User: The target is a bacterial HTH hxlR-type domain-containing protein: MKDFFFVCPVETTLNLIGNKWKFLIIRDLLQGTKRFGELKKSIGASKNQSISQNVLTQNLRELEEAKLITRKVYAEVPPRVEYSLTPLGFTLQSVLTSLESWGRSYQNL

The starting binder is a nanobody: QVQLVESGGGLVQAGGSLRLSCAASGSTSSIAVMGWYRQAPGKERELVAAINIRDGSTYYADSVKGRFTISRDNAKNTVYLQMNSLKPEDTAVYYCAAIPRGILNTYWGQGTQVTVSS

Folding the sequences together gives this model.
């Protein structure tokens, strides 16, 4: 039934960033480098509920594996960990801009 | 508002080199990433290379890795694409892009033609 010889480009994008947590992480990192706690707080405020530490950790791991973010550990006591978009990750800005534009129009119905 | 002006395109024989420049003007302090896309006739525009303005980290498409180098002169708000060992398949219009921080639109240049003859 489902015999694909190639993956649809839309499906490729959804497989990489196609859950709401990943979109919110990318949105917040478009503002600049963030620490784990900063992301957890800003994403939780958006959802009117806390994202669990495990869920955030897993989504960050997947985005790093996809080469869309970098994780940098500074050797301090205690260690400082920061997350940033890669240059490739920044190119997702146009995708998020389109999603925001469409969503805003829908909200105004 | 950000304006982007590309230069340095032209005709070159295979194996040759070209250096593209993109000068940014206007409200450039908000730019986080600059890069180069290319579009060959009948093909989709594709990302070639990008550079983070603050930390200098880079991205290269596999098709150009090892042959192309992106760099930035922050004092001039200019990025460069050094293109070495050019192949006919590098023939395309090359577009400069600037990606501002936040949820904003990408800025685009008008494009510069690169033609690589055998």
């Amino acid at each position: 039934m489902k015999d694909f010889f190639f993956v649809c480009p839309v499906e490729t994008t959804l497989n990489l960033i196609g859950n709401k947590w990943k979109f919110l992480i990318i949105r917040d990192l478009l503002q600049g480098t963030k620490r784990f706690g900063e992301l957890k707080k800003s994403i939780g405020a958006s959802k009117n509920q806390s994202i669990s530490q495990n869920v955030l950790t897993q989504n960050l791991r997947e985005l790093e594996e996809a080469k869309l973010i970098t994780r940098k550990v500074y050797a301090e006591v205690p260690p400082r960990v920061e997350y940033s978009l890669t240059p490739l990750g920044f190119t997702l800005q146009s995708v998020l801009t389109s999603l925001e534009s469409w969503g805003r129009s829908y909200q105004n119905l | 508002q950000v304006q982007l002006v590309e230069s340095g395109g032209g005709l070159v024989q295979a194996g040759g080199s070209l250096r593209l420049s993109c000068a940014a003007s206007g409200s450039t302090s908000s730019i986080a990433v600059m890069g180069w896309y290319r579009q060959a006739p009948g093909k989709e525009r594709e990302l070639v290379a990008a550079i983070n303005i603050r930390d200098g980290s880079t991205y290269y498409a596999d098709s150009v890795k090892g042959r192309f180098t992106i760099s930035r002169d922050n004092a001039k708000n200019t990025v460069y694409l050094q293109m070495n060992s050019l192949k006919p398949e590098d023939t395309a219009v090359y577009y400069c892009a600037a990606i501002p921080r936040g949820i904003l639109n990408t800025y685009w240049g008008q494009g510069t033609q690169v033609t690589v003859s055998s």

How does it sit on the target?

Model: It rests on a mostly helical surface, with CDR3 making most of the contacts. Numbering runs sequentially along each chain, without an antibody scheme. In CDR3, Ile99 packs against target Phe90, Thr91 and Gln93, and Ile103 against target Arg27, Leu96 and Thr97. The loop's backbone forms hydrogen bonds from Pro100 and Gly102 to target Gln93, from Gly102 to the backbone of target Leu30, and from Leu104 to target Thr97.

Nearby, binder Ala32 and Val33 in CDR1 meet target Phe90, with Val33 also reaching Pro87. Binder Tyr59 in CDR2 lies on target Leu88, and framework Leu47 on target Thr91.

These structures and all effects on binding are a model's predictions, plausible estimates rather than measurements.

User: What happens with Arg101Lys and Leu104Ile together in the binder?

Model: The pair is predicted to weaken binding. Lysine, like arginine, only grazes target Leu30, Gln31 and Gln93. At binder position 104, the backbone hydrogen bond moves from target Thr97 to Gln93. Isoleucine branches close to the backbone and may shift the loop, but the two changes cannot be judged separately.

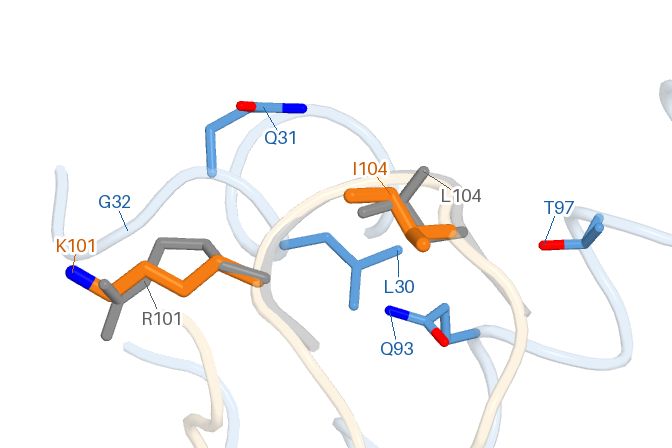
Arg101Lys and Leu104Ile near target Leu30, Gln31, Gln93 and Thr97, with old side chains gray, new ones orange and target residues blue. Each close-up shows one of several predicted models, with close polar atoms joined by dashes; the text counts only contacts that most of the models share.

User: What about Arg101Tyr?

Model: Predicted affinity increases, and this variant becomes the current lead. Where arginine brushed the surface, tyrosine packs against target Gly32 and Phe90. A flat ring plausibly suits this spot, since glycine leaves its backbone exposed and phenylalanine offers an aromatic partner.

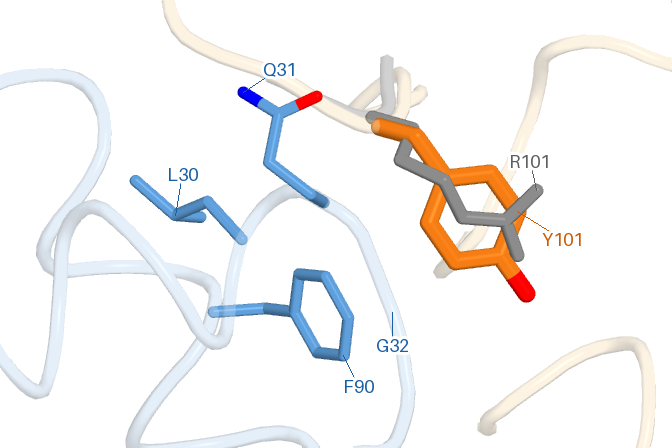
Arg101Tyr with target Leu30, Gln31, Gly32 and Phe90.

User: And Tyr59Met, added to that lead?

Model: The predicted effect is negative. Methionine still lies on target Leu88, but binder Ser57, which rests on target Pro87 in the lead, loses that contact. A flexible chain may support this part of CDR2 less well than a rigid ring.

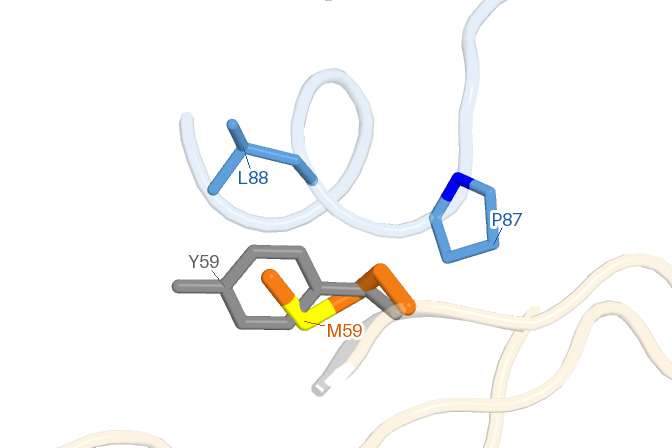
Tyr59Met beside target Pro87 and Leu88.

User: How does Gly102Leu fare?

Model: It is predicted to impair binding severely. In the lead, the glycine hydrogen-bonds to the backbone of target Leu30 and to Gln93; with leucine, the model finds no reliable placement for the nanobody. Such a close backbone approach probably leaves little room for a side chain.

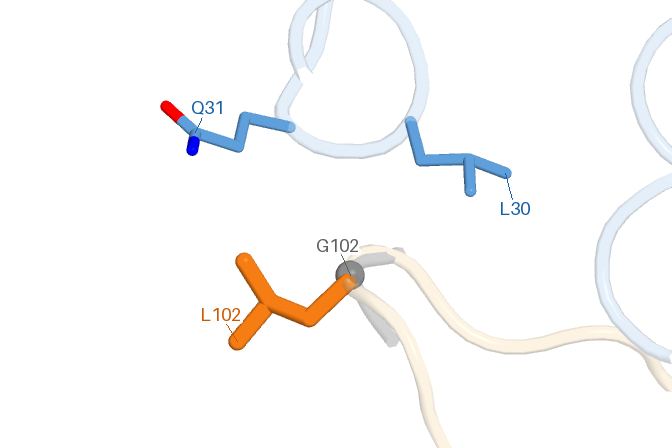
Gly102Leu beside target Leu30 and Gln31.

User: What does Asn105Tyr do?

Model: Predicted binding is reduced. The asparagine only skims target Gln93 and Thr97. With tyrosine, the backbones of binder residues 103 and 105 bond to target Gln93, while those of Pro100 and Gly102 let go of it. Binder Ile103 also leaves target Arg27. The loop seems to trade its existing arrangement for a less favorable one.

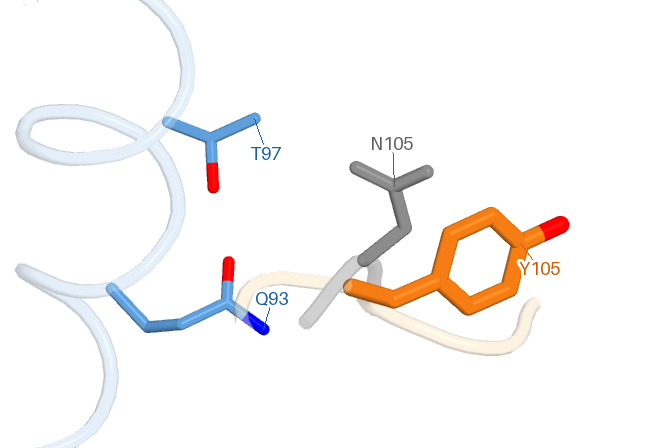
Asn105Tyr with target Gln93 and Thr97.

User: And Gly102Asp?

Model: Predicted affinity decreases sharply. The complex becomes too uncertain to show whether the glycine's bonds to target Leu30 and Gln93 survive. Aspartate is charged and leucine is nonpolar, so their shared result suggests a problem of space or backbone shape.

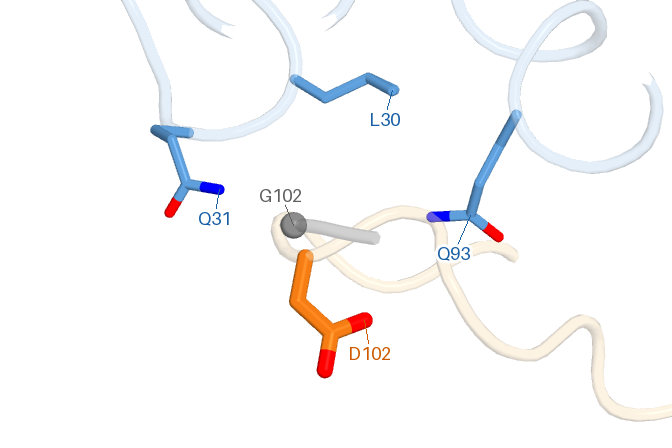
Gly102Asp laid onto the lead's pose, with target Leu30, Gln31 and Gln93.

User: What is the effect of Ile51Thr?

Model: Predicted binding is essentially unchanged, so the lead keeps isoleucine. Either residue at this CDR2 position makes only glancing contact with target Pro87, which may be why a smaller, more polar side chain matters little.

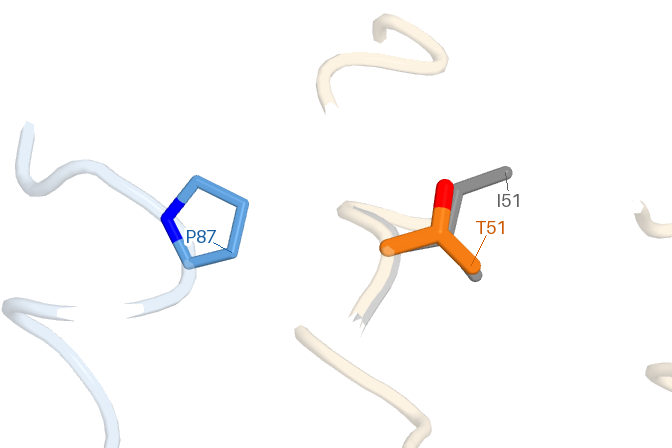
Ile51Thr near target Pro87.

User: How about Tyr101Glu with Leu104Phe?

Model: Together they are predicted to impair binding. Glutamate keeps the tyrosine's contact with target Gly32 but gives up Phe90. Binder Leu104, which in the current lead only brushes target Gln93 and Thr97, becomes a phenylalanine lying against target Arg27 and Leu30. Binder Asn105 also gains a backbone bond to target Gln93. Losing the aromatic pairing may outweigh these additions, though either change could be responsible.

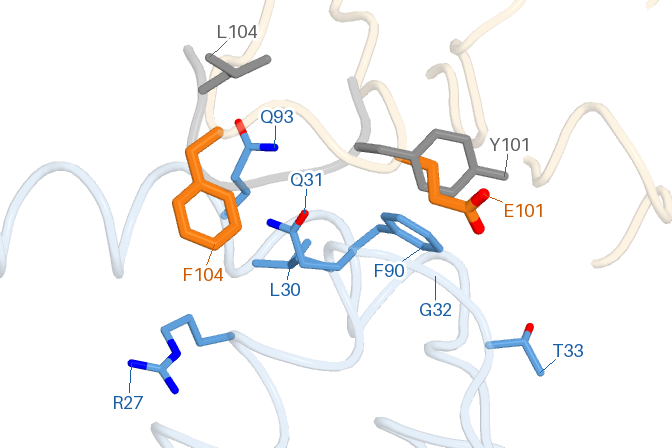
Tyr101Glu and Leu104Phe among target Arg27, Leu30, Gln31, Gly32, Phe90 and Gln93.

User: What happens with Gly102His?

Model: The predicted effect is strongly negative. Histidine leans on target Gln31, but the glycine's hydrogen bonds to target Leu30 and Gln93 disappear, and binder Ile103 comes away from target Arg27 and Leu96. This fits the idea that a side chain here pushes the loop out of its seat.

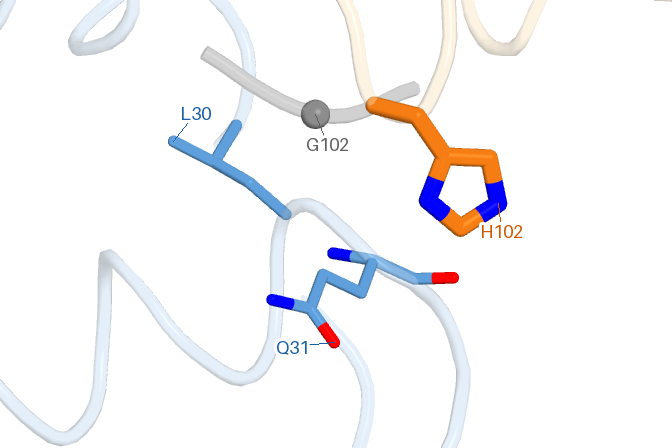
Gly102His beside target Leu30 and Gln31.

User: And Ala32Trp combined with Thr106Asn?

Model: Predicted binding is greatly reduced, and no dependable pose emerges. In the lead, binder Ala32 sits against target Phe90, while Thr106 in CDR3 hardly reaches target Gln93. Crowding by the bulky tryptophan is a reasonable suspicion, but neither change is tested alone.

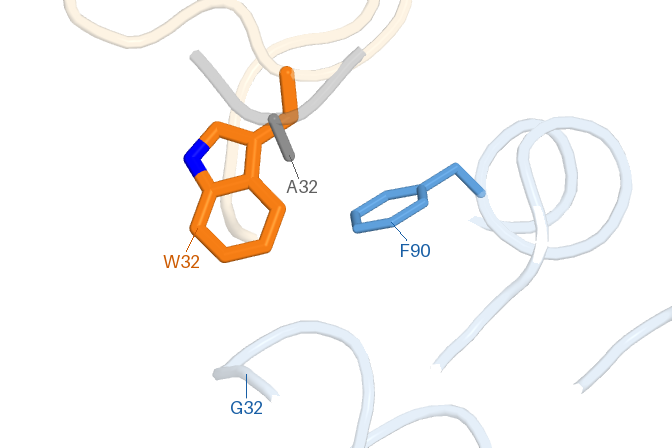
Ala32Trp near target Gly32 and Phe90.

User: What does Val33Met do?

Model: It is predicted to weaken binding considerably. Methionine touches target Pro87 and Phe90 just as valine does, while binder Ser57 loses its contact with Pro87. The longer chain may disturb the neighboring packing, but the contacts do not explain so large a drop.

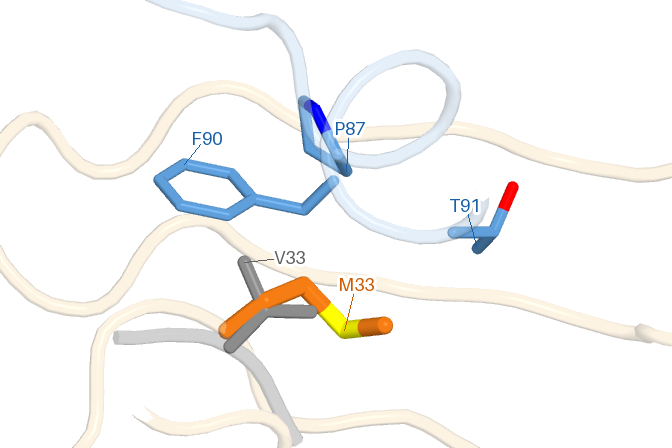
Val33Met with target Pro87, Phe90 and Thr91.

User: How does Thr58Val compare?

Model: The predicted effect is about neutral, and the lead stays as it is. These similarly shaped CDR2 residues both sit at the fringe of target Pro87, so the threonine's hydroxyl appears to contribute little.

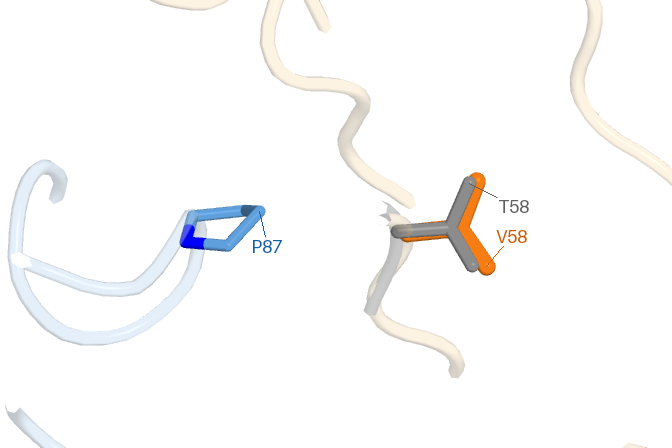
Thr58Val near target Pro87.

User: What about Ser57Phe together with Gly102Leu?

Model: Predicted affinity falls steeply. The lead has Ser57 on target Pro87 and Gly102 bonded to target Leu30 and Gln93, whereas this variant cannot be placed with confidence. Gly102Leu does the same alone, so the pair says little about phenylalanine at binder position 57.

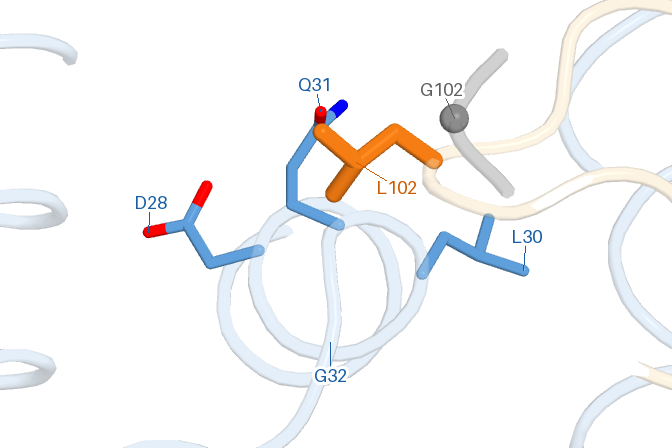
Gly102Leu from this variant laid onto the lead's pose, with target Asp28, Leu30, Gln31 and Gly32.

User: And Ala32Lys with Ile103Trp?

Model: The combination has a large negative predicted effect and leaves the binding mode uncertain. It puts a long, charged chain where alanine meets target Phe90, and a bulky ring system where isoleucine fits against target Arg27 and Leu96. Either could be too much for its site.

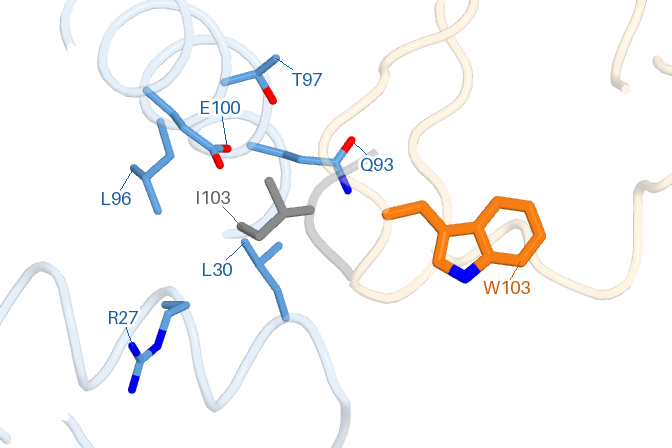
Ile103Trp with target Arg27, Leu30, Gln93, Leu96, Thr97 and Glu100.

User: What comes of Val33Pro and Ile103Met?

Model: They are predicted to impair binding heavily, with no trustworthy pose to inspect. Proline replaces the valine on target Pro87 and Phe90 and removes a backbone NH, which could distort the end of CDR1. Methionine brings a more flexible chain to the site by target Arg27 and Leu96. Their separate effects are unknown.

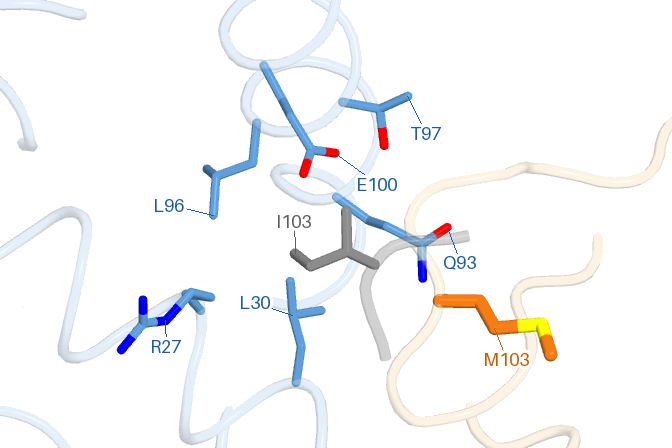
Ile103Met laid onto the lead's pose, with target Arg27, Leu30, Gln93, Leu96, Thr97 and Glu100.

User: How does Leu104Gly fare?

Model: This change is predicted to strengthen binding, and it joins Tyr101 in the current lead. Leucine only skims target Gln93 and Thr97, whereas glycine restores the backbone hydrogen bond to Thr97 seen in the starting design. Shedding a little-used side chain probably lets the loop settle against the helix.

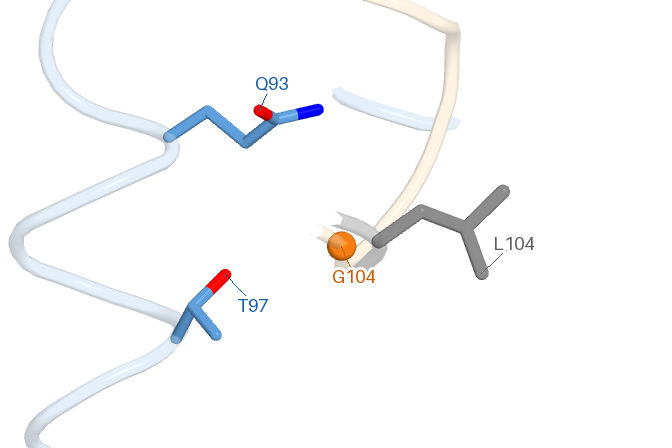
Leu104Gly with target Gln93 and Thr97.

User: What about Tyr59Phe?

Model: Predicted binding stays about the same, and tyrosine is retained. Phenylalanine rests on target Leu88 as tyrosine does. Taken with the methionine variant, this suggests that the ring matters and the hydroxyl is dispensable.

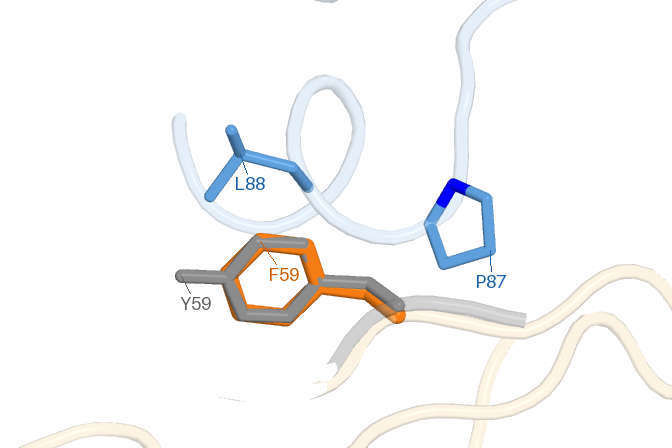
Tyr59Phe beside target Pro87 and Leu88.

User: And Ala50Leu with Ile103Leu?

Model: Predicted binding is improved, and both changes enter the lead. In CDR2, alanine scarcely reaches target Pro87, while leucine packs against both Pro87 and Thr91. Binder Ile103, which by now lies on target Leu96, Thr97 and Glu100, keeps Leu96 and Glu100 as leucine but loses Thr97. Filling the space by position 50 is the more visible gain, though no variant isolates it.

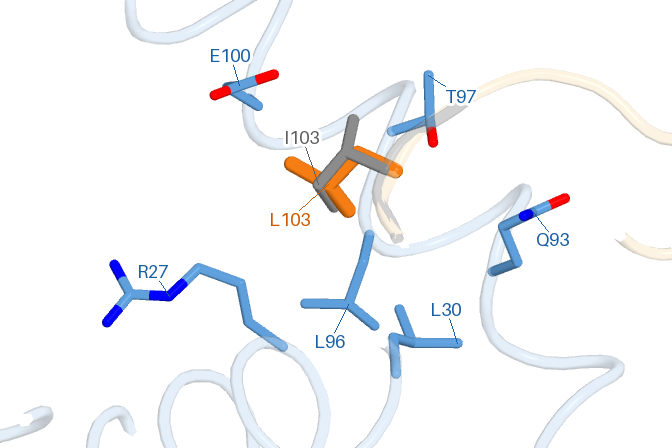
Ile103Leu with target Arg27, Leu30, Gln93, Leu96, Thr97 and Glu100.

User: Which design comes out best overall?

Model: The one carrying Ala50Leu, Arg101Tyr, Ile103Leu and Leu104Gly. It has a confidently modelled interface and is predicted to bind far better than the starting nanobody.

Its sequence is: QVQLVESGGGLVQAGGSLRLSCAASGSTSSIAVMGWYRQAPGKERELVALINIRDGSTYYADSVKGRFTISRDNAKNTVYLQMNSLKPEDTAVYYCAAIPYGLGNTYWGQGTQVTVSS

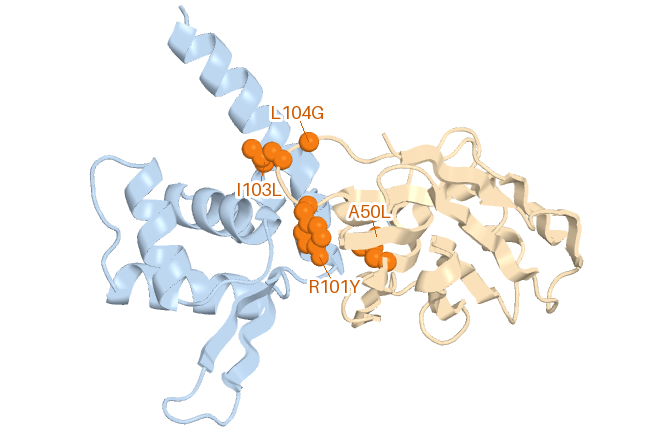
The whole final complex, with the target pale blue, the binder pale orange and side chains that differ from the start as orange spheres.

User: What does this target want from a binder?

Model: The predictions favor a CDR3 whose backbone lies close to the target, with hydrogen bonds from Pro100 and Gly102 to target Gln93, from Gly102 to target Leu30, and from position 104 to target Thr97. Glycine is strongly preferred at 102 and also suits 104. Around that backbone, they favor Ile99 on target Phe90, Thr91 and Gln93, an aromatic ring at 101 against target Gly32 and Phe90, and leucine or isoleucine at 103 on target Leu96.

Outside CDR3, the favored design keeps compact Ala32 and Val33 against target Phe90, Ser57 on target Pro87, and an aromatic ring at 59 on target Leu88. Leucine at 50 reaches target Pro87 and Thr91, though its support comes from a paired change. Binder positions 51 and 58 tolerate the swaps tried.

The predictions argue against a side chain at binder position 102, methionine at 33 or 59, and tyrosine at 105. Large residues at 32, proline at 33, and tryptophan or methionine at 103 are also suspect, on the weaker evidence of combined changes. A new contact appears to be a poor trade when it displaces the loop's existing backbone hydrogen bonds.